Client: The target is an ABM domain-containing protein: MYVVVFEFELDPEKGDRYFELARSLRPEAERIDGFVSVERFESLTRPGHYVSVSFWRDAAAIDRWRQHAEHRRAQAEALERNLFRDFCITVAEVARSYTLAEVEAARSEGRVGWAG

The starting nanobody, numbered sequentially like the target, is: QVQLQESGGGLVQAGGSLRLSCAASGHTKFIQQVGWFRQAPGKEREFVGAINRRFGITSYADSVKDRFTISRDNAKNTVYLEMNNLKPEDTAVYYCAAAVFIGVSTDSENNYDYWGQGTQVTVSS

This is the structural model for those sequences.
């Protein structure tokens, strides 16, 4: 399991085009074998700053998405039209992941240790 | 949109040192990673090492680990490959490459979007 963290700042006049491109690409990303999820958030303290967090089953899935023709075309447009003021991309392997539901289920199942 | 130019190649005796430079121009602020590759005559191009923009994390091929160092000068938009204790098997054309949108593998040519033209390094015994 891998996570891709895309942190970006949009140009205030041109940046709305990013969201149009992202919307049109969403179905293409979802069709990649190994795509798990994606969500975007805006910074609470820095207006115009966003993060996209996506999860992928394996490295090959990320590499297939990177090589995808429509994705590459959208990236080229974003650079040519200066949609970004800056961005940074981090790819990391997931060591652990927990949800609230998983924690609550473990508590309610009688606390018989992990070995039992 | 990104142009890369290698420099600093040349002839050097075994055991010597050489520093290569990779100067970037164009849309340089979006470069996320710079990699060095090399190609010896009659061989496939192979990974040498890479440096990532955000954390300065470096990685190296086993054959050059502890002899080669990658560093950068952000003010000059330049990445360096410092090669020490050079061996005849280091003889190759050295290429720098830049990724704007990175994949997982730092050592895969397919994860680099822009390439320099290469600089020759020749190590005589």
């Amino acid at each position: 399991m891998y996570v891709v963290v895309f942190e970006f700042e949009l140009d205030p006049e041109k940046g709305d085009r990013y969201f149009e491109l992202a919307r049109s690409l969403r179905p293409e990303a979802e069709r990649i074998d190994g795509f798990v999820s994606v969500e975007r958030f805006e910074s609470l303290t820095r207006p115009g700053h966003y993060v996209s967090v996506s999860f992928w089953r394996d490295a090959a899935a990320i590499d297939r998405w990177r090589q995808h023709a429509e994705h590459r075309r959208a990236q080229a447009e974003a650079l040519e039209r200066n949609l970004f003021r800056d961005f940074c991309i981090t790819v990391a392997e997931v060591a652990r992941s927990y949800t609230l539901a998983e924690v609550e289920a473990a508590r309610s199942e009688g606390r018989v240790g992990w070995a039992g | 949109q990104v142009q890369l130019q290698e420099s600093g190649g040349g002839l050097v005796q075994a055991g010597g040192s050489l520093r290569l430079s990779c100067a970037a121009s164009g849309h340089t602020k979006f470069i996320q990673q710079v990699g060095w590759f090399r190609q010896a005559p009659g061989k496939e191009r192979e990974f040498v090492g890479a440096i990532n923009r955000r954390f300065g994390i470096t990685s190296y091929a086993d054959s050059v680990k502890d002899r080669f160092t990658i560093s950068r000068d952000n003010a000059k938009n330049t990445v360096y490959l410092e090669m020490n204790n050079l061996k005849p098997e280091d003889t190759a054309v050295y290429y720098c490459a830049a990724a704007v949108f990175i994949g997982v593998s730092t050592d895969s040519e397919n994860n680099y979007d822009y390439w320099g033209q290469g600089t020759q390094v020749t190590v005589s015994s």

Consultant: Every structure and binding outcome here comes from computation rather than experiment.

Client: What do F101Q and N110R do to the nanobody?

Consultant: Phe101 lies against target Gln75, Leu79, Phe87 and Ile89. Backbone hydrogen bonds link both binder residues to target Arg66, and Asn110 also to Gln67. Predicted affinity falls against the starting design, our reference. Gln101 bonds to target His71 but leaves Leu79 and Phe87; Arg110 keeps only the Gln67 bond. Lost hydrophobic contact probably contributes.

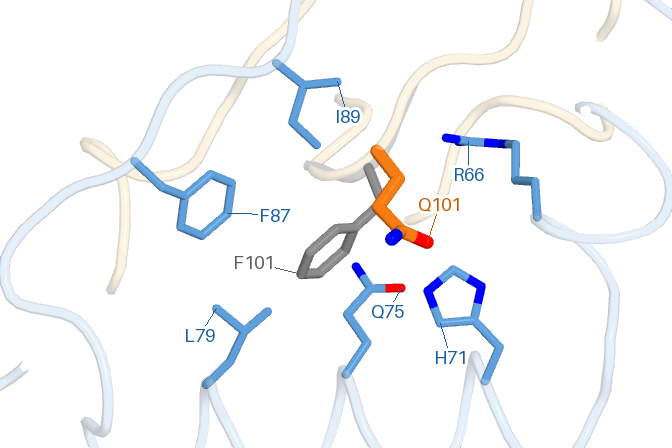
F101Q (old side chain gray, new orange) with target Arg66, His71, Leu79 and Phe87 (blue). Only one of the repeated predictions is pictured each time, with dashes for its possible hydrogen bonds; the discussion ignores those that don't recur across predictions.

Client: How about R53S, F55L, F101L and G103S?

Consultant: Besides Phe101, these replace Arg53, which bonds to target Asp86 and Phe87's backbone; Phe55, which has no steady partner; and Gly103, which grazes target Asp63, Arg66 and Val91. Predicted affinity falls sharply. No reliable complex emerges, so the cause is unclear.

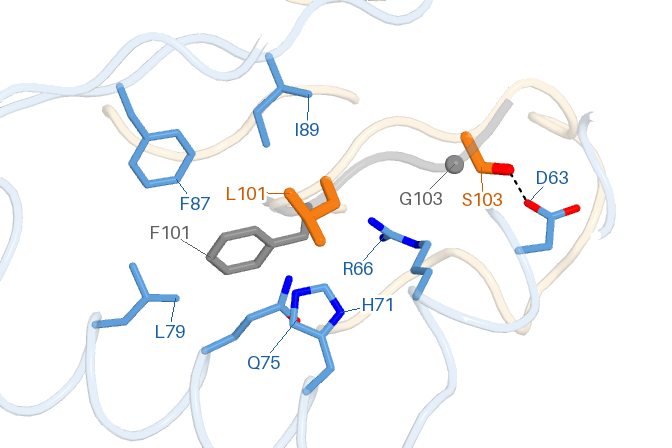
F101L and G103S with target Asp63, Arg66, Leu79 and Phe87.

Client: And Q32F alone?

Consultant: Gln32 hydrogen-bonds to the target backbone at Phe87 and Ile89 and touches Cys88. This substitution makes predicted affinity fall. Phe32 touches only target Ile89; the strand apparently favors a hydrogen-bonding side chain here.

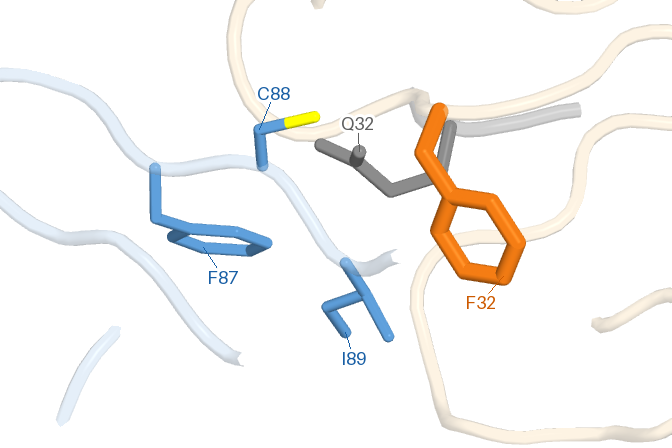
Q32F with target Phe87, Cys88 and Ile89.

Client: What about R54Q, F55G, G103Y and S105N?

Consultant: Arg54 forms a salt bridge with target Glu7 and touches Cys88; the others make little contact. There is a large fall in predicted affinity, with no dependable binding geometry. Tyrosine might crowd glycine's space, but this design cannot isolate that.

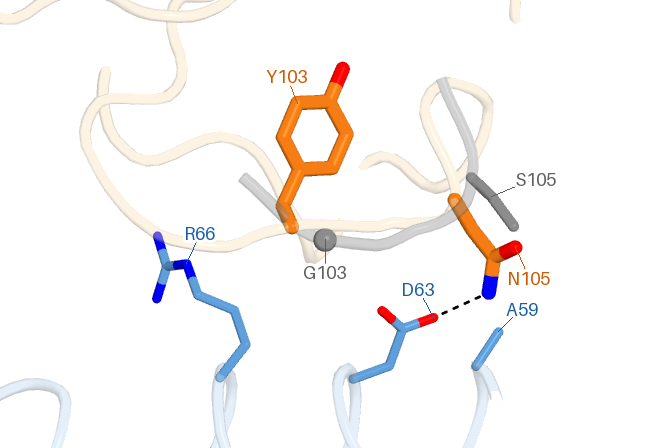
G103Y and S105N with target Ala59, Asp63 and Arg66.

Client: Suppose F30I accompanies F101R?

Consultant: Phe30 rests against target Leu79 and Phe84 through Phe87, sharing two partners with binder Phe101. Predicted affinity falls steeply, and the binder's placement becomes uncertain. Removing both rings and adding charge probably suits this hydrophobic patch poorly.

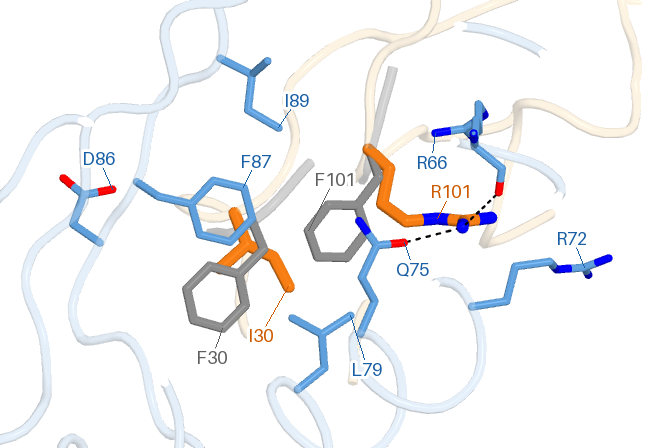
F101R and F30I with target Leu79, Asp86, Phe87 and Ile89.

Client: And Q32N with F101V?

Consultant: Gln32 bonds to the target strand that binder Phe101 also touches. Predicted affinity falls far below the reference. No trustworthy arrangement is found; perhaps the shorter side chains cannot reach their partners.

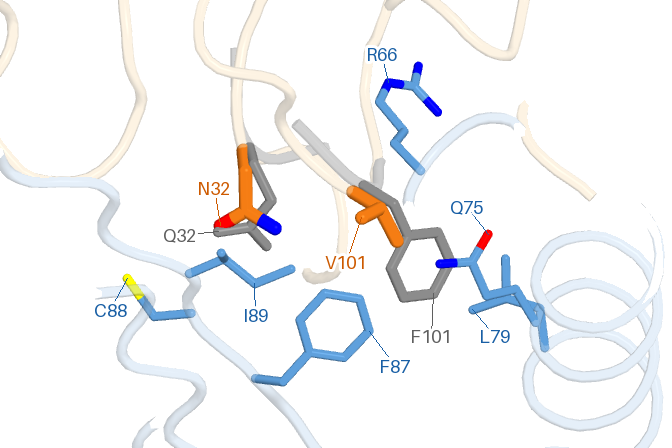
F101V and Q32N with target Leu79, Phe87, Cys88 and Ile89.

Client: How does a design with F30L, F55R, I102L and S105G fare?

Consultant: Phe30 covers the patch around target Phe84, Ile102 touches target Ile89 and Val91, and the other two lack steady partners. Predicted affinity falls. Leu30 retains only target Asp86 and Phe87, and Leu102 only Ile89, while Arg55 and Gly105 stay unengaged. Shape may matter as well as hydrophobicity.

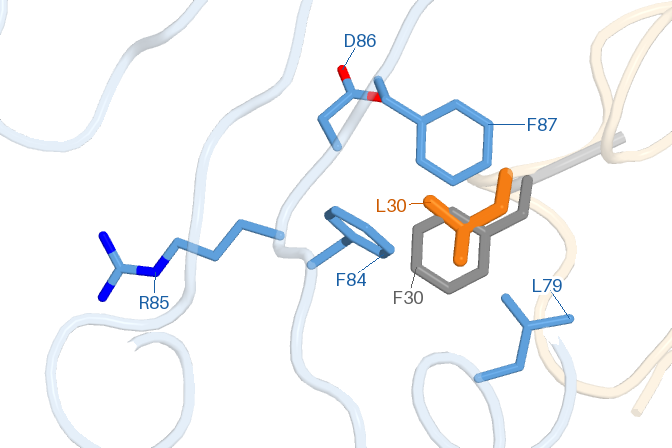
F30L with target Leu79 and Phe84 through Phe87.

Client: What follows from R53D, R54D, F55L and Y112L?

Consultant: The arginines pair with target Asp86 and Glu7, Phe55 is free, and Tyr112 brushes target Arg66. Predicted affinity holds about level, and the reference stays. Both salt bridges vanish, but Leu112 gains a backbone hydrogen bond with target Arg72, and binder Ser105 bonds to target Asp63. Those gains may compensate, or the bridges may contribute little.

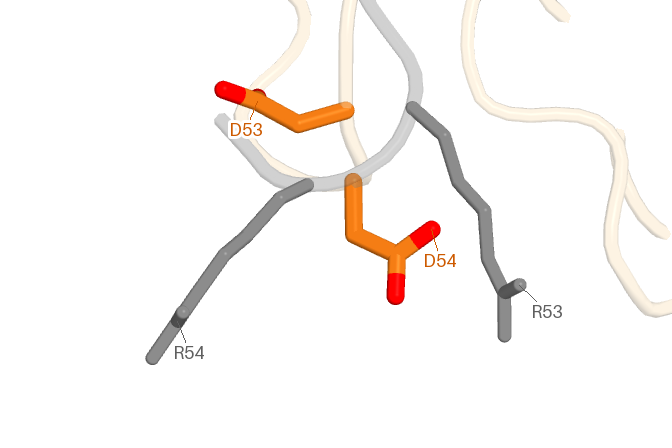
R54D and R53D, with the old binder overlaid on the new pose.

Client: What about H27I?

Consultant: His27 only skims target Leu79 and Asn82. Predicted affinity is essentially unchanged, so the substitution is dropped. Ile27 finds no lasting partner, suggesting a peripheral position.

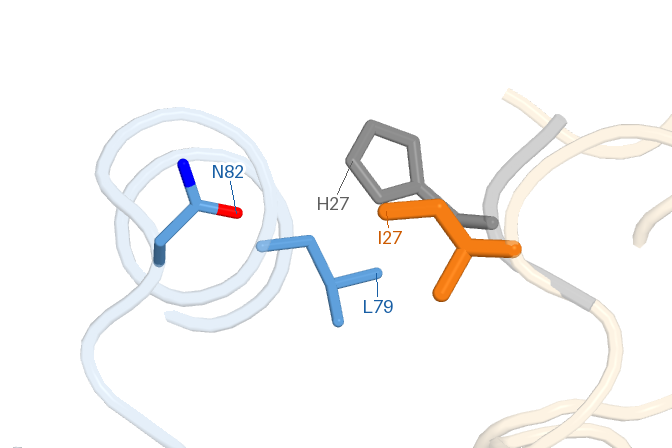
H27I with target Leu79 and Asn82.

Client: And V100G?

Consultant: Val100, in CDR3, sits against target Leu79 and Phe87. Here predicted affinity falls. Glycine hardly reaches the target, and its neighbors Phe101 and Ile102 lose target Leu79 and Ile89 respectively. A side chain here plausibly braces the loop.

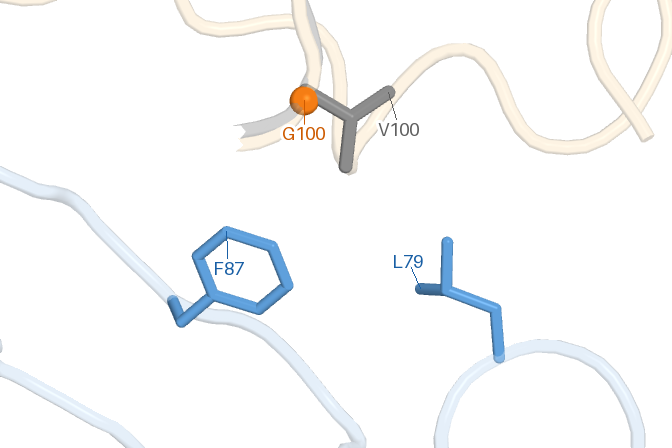
V100G with target Leu79 and Phe87.

Client: What if H27V, F30E, R53M and N111Y come together?

Consultant: His27 is marginal, Phe30 and Arg53 both engage target Asp86 and Phe87, and Asn111 has a backbone hydrogen bond with target Arg66. Predicted affinity falls heavily, leaving no credible docking. One possible cause is glutamate meeting hydrophobic surface and the like-charged Asp86.

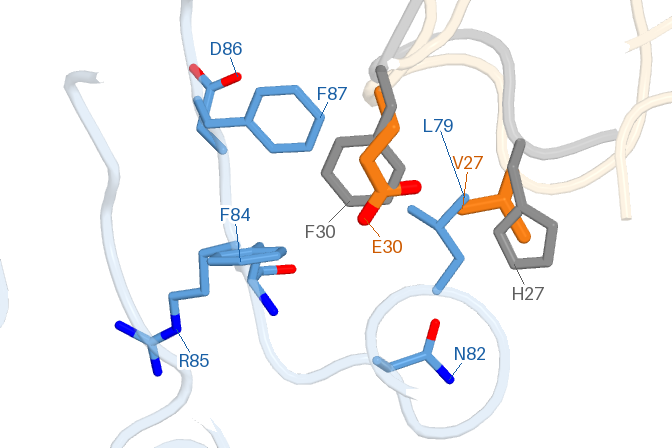
F30E and H27V with target Leu79, Phe84, Asp86 and Phe87.

Client: How about V100I with F101W?

Consultant: Both old residues touch target Leu79 and Phe87, with Phe101 also reaching Gln75 and Ile89. Predicted affinity rises, making this design the reference. Those contacts persist, and Trp101 adds target Phe6. Larger hydrophobic side chains probably fill the site better, though neither earns separate credit.

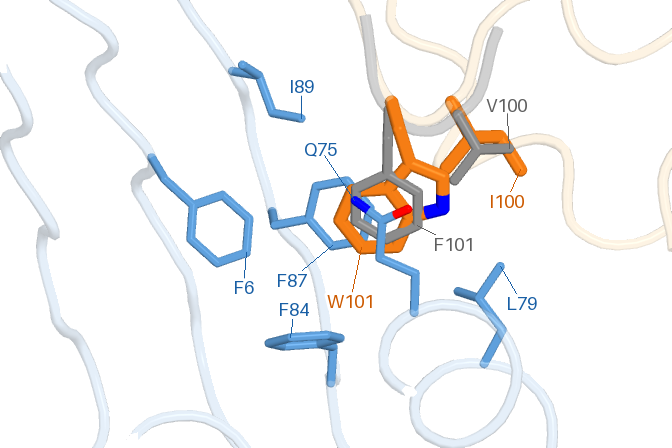
F101W and V100I with target Phe6, Leu79, Phe87 and Ile89.

Client: From there, what do V104W, S108V, N110D and N111V do?

Consultant: Val104 touches target Tyr2, Ala59 and Ile62, Ser108 has no steady partner, and both asparagines bond to target Arg66. Predicted affinity rises again, and all four join the reference. Trp104 trades target Ile62 for Val91 and adds a backbone hydrogen bond with Asp63. Asp110 forms a salt bridge with target Arg66 and bonds to Gln67; Val111 leans on Arg66, and Val108 stays free. The broader ring and charge pairing may both help.

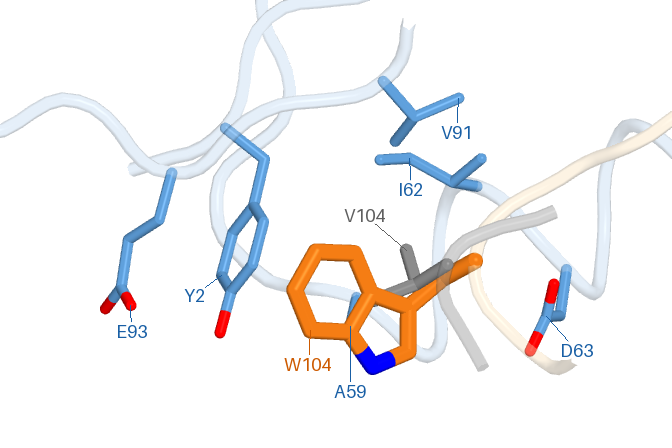
V104W with target Tyr2, Ala59, Ile62, Asp63 and Val91.

Client: And Q33V?

Consultant: Gln33, in CDR1, makes no consistent target contact. With valine, predicted affinity rises, and this becomes the reference. Val33 has no steady partner either, although binder Trp104 gains target Ala92. The contacts offer no direct explanation.

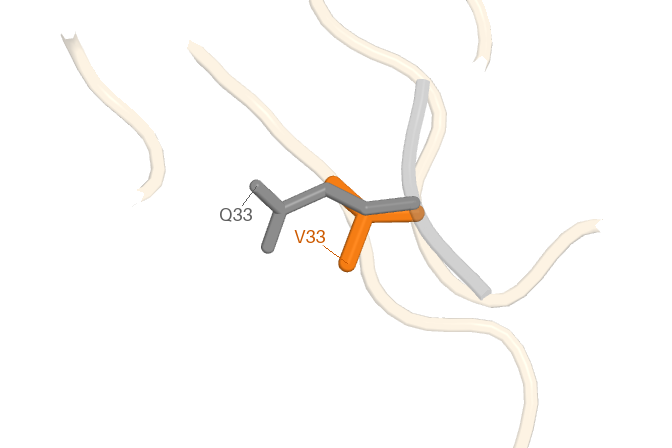
Q33V, with no target residue near enough to show.

Client: What about K29R and D110N?

Consultant: Lys29 bonds to target Arg85's backbone, and Asp110 to target Arg66 and Gln67. Predicted affinity barely moves, so neither substitution is kept. Arg29 preserves the backbone bond, and Asn110 hydrogen-bonds to Arg66, suggesting the salt bridge is replaceable.

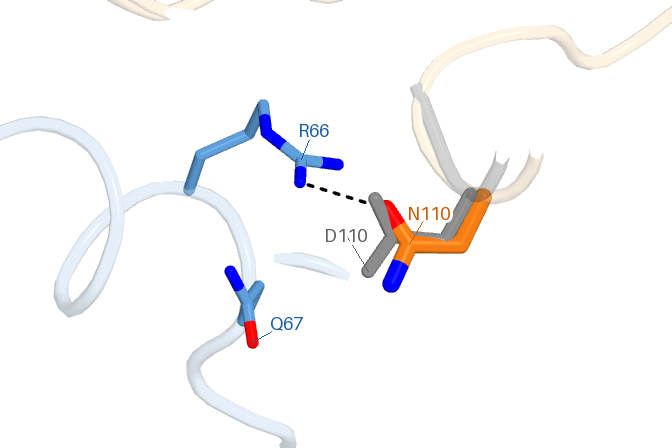
D110N with target Arg66 and Gln67.

Client: Which design is best overall?

Consultant: The one carrying Q33V, V100I, F101W, V104W, S108V, N110D and N111V, with a confidently modelled interface and predicted affinity far above the start: QVQLQESGGGLVQAGGSLRLSCAASGHTKFIQVVGWFRQAPGKEREFVGAINRRFGITSYADSVKDRFTISRDNAKNTVYLEMNNLKPEDTAVYYCAAAIWIGWSTDVEDVYDYWGQGTQVTVSS

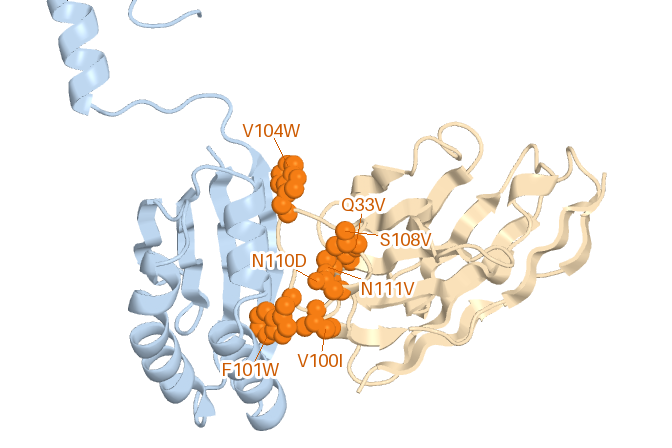
The final complex, with the target pale blue, the binder pale orange and changed side chains as orange spheres.

Client: What does this target want from a binder?

Consultant: The predictions favor aromatic rings at binder positions 30 and 101, covering target Leu79, Phe84 and Phe87, supported by branched hydrophobic residues at binder 100 and 102. They favor Gln32 for bonding to the target strand's backbone, and Val33 for unclear reasons. Trp104 against target Tyr2, Ala59 and Val91 is favored as part of a group, alongside aspartate or asparagine at binder 110 facing target Arg66.

Salt bridges look less essential, including those from binder 53 and 54. The predictions discourage phenylalanine at 32, glycine at 100 and, judging only from combined substitutions, smaller, polar or charged replacements for the rings at 30 and 101.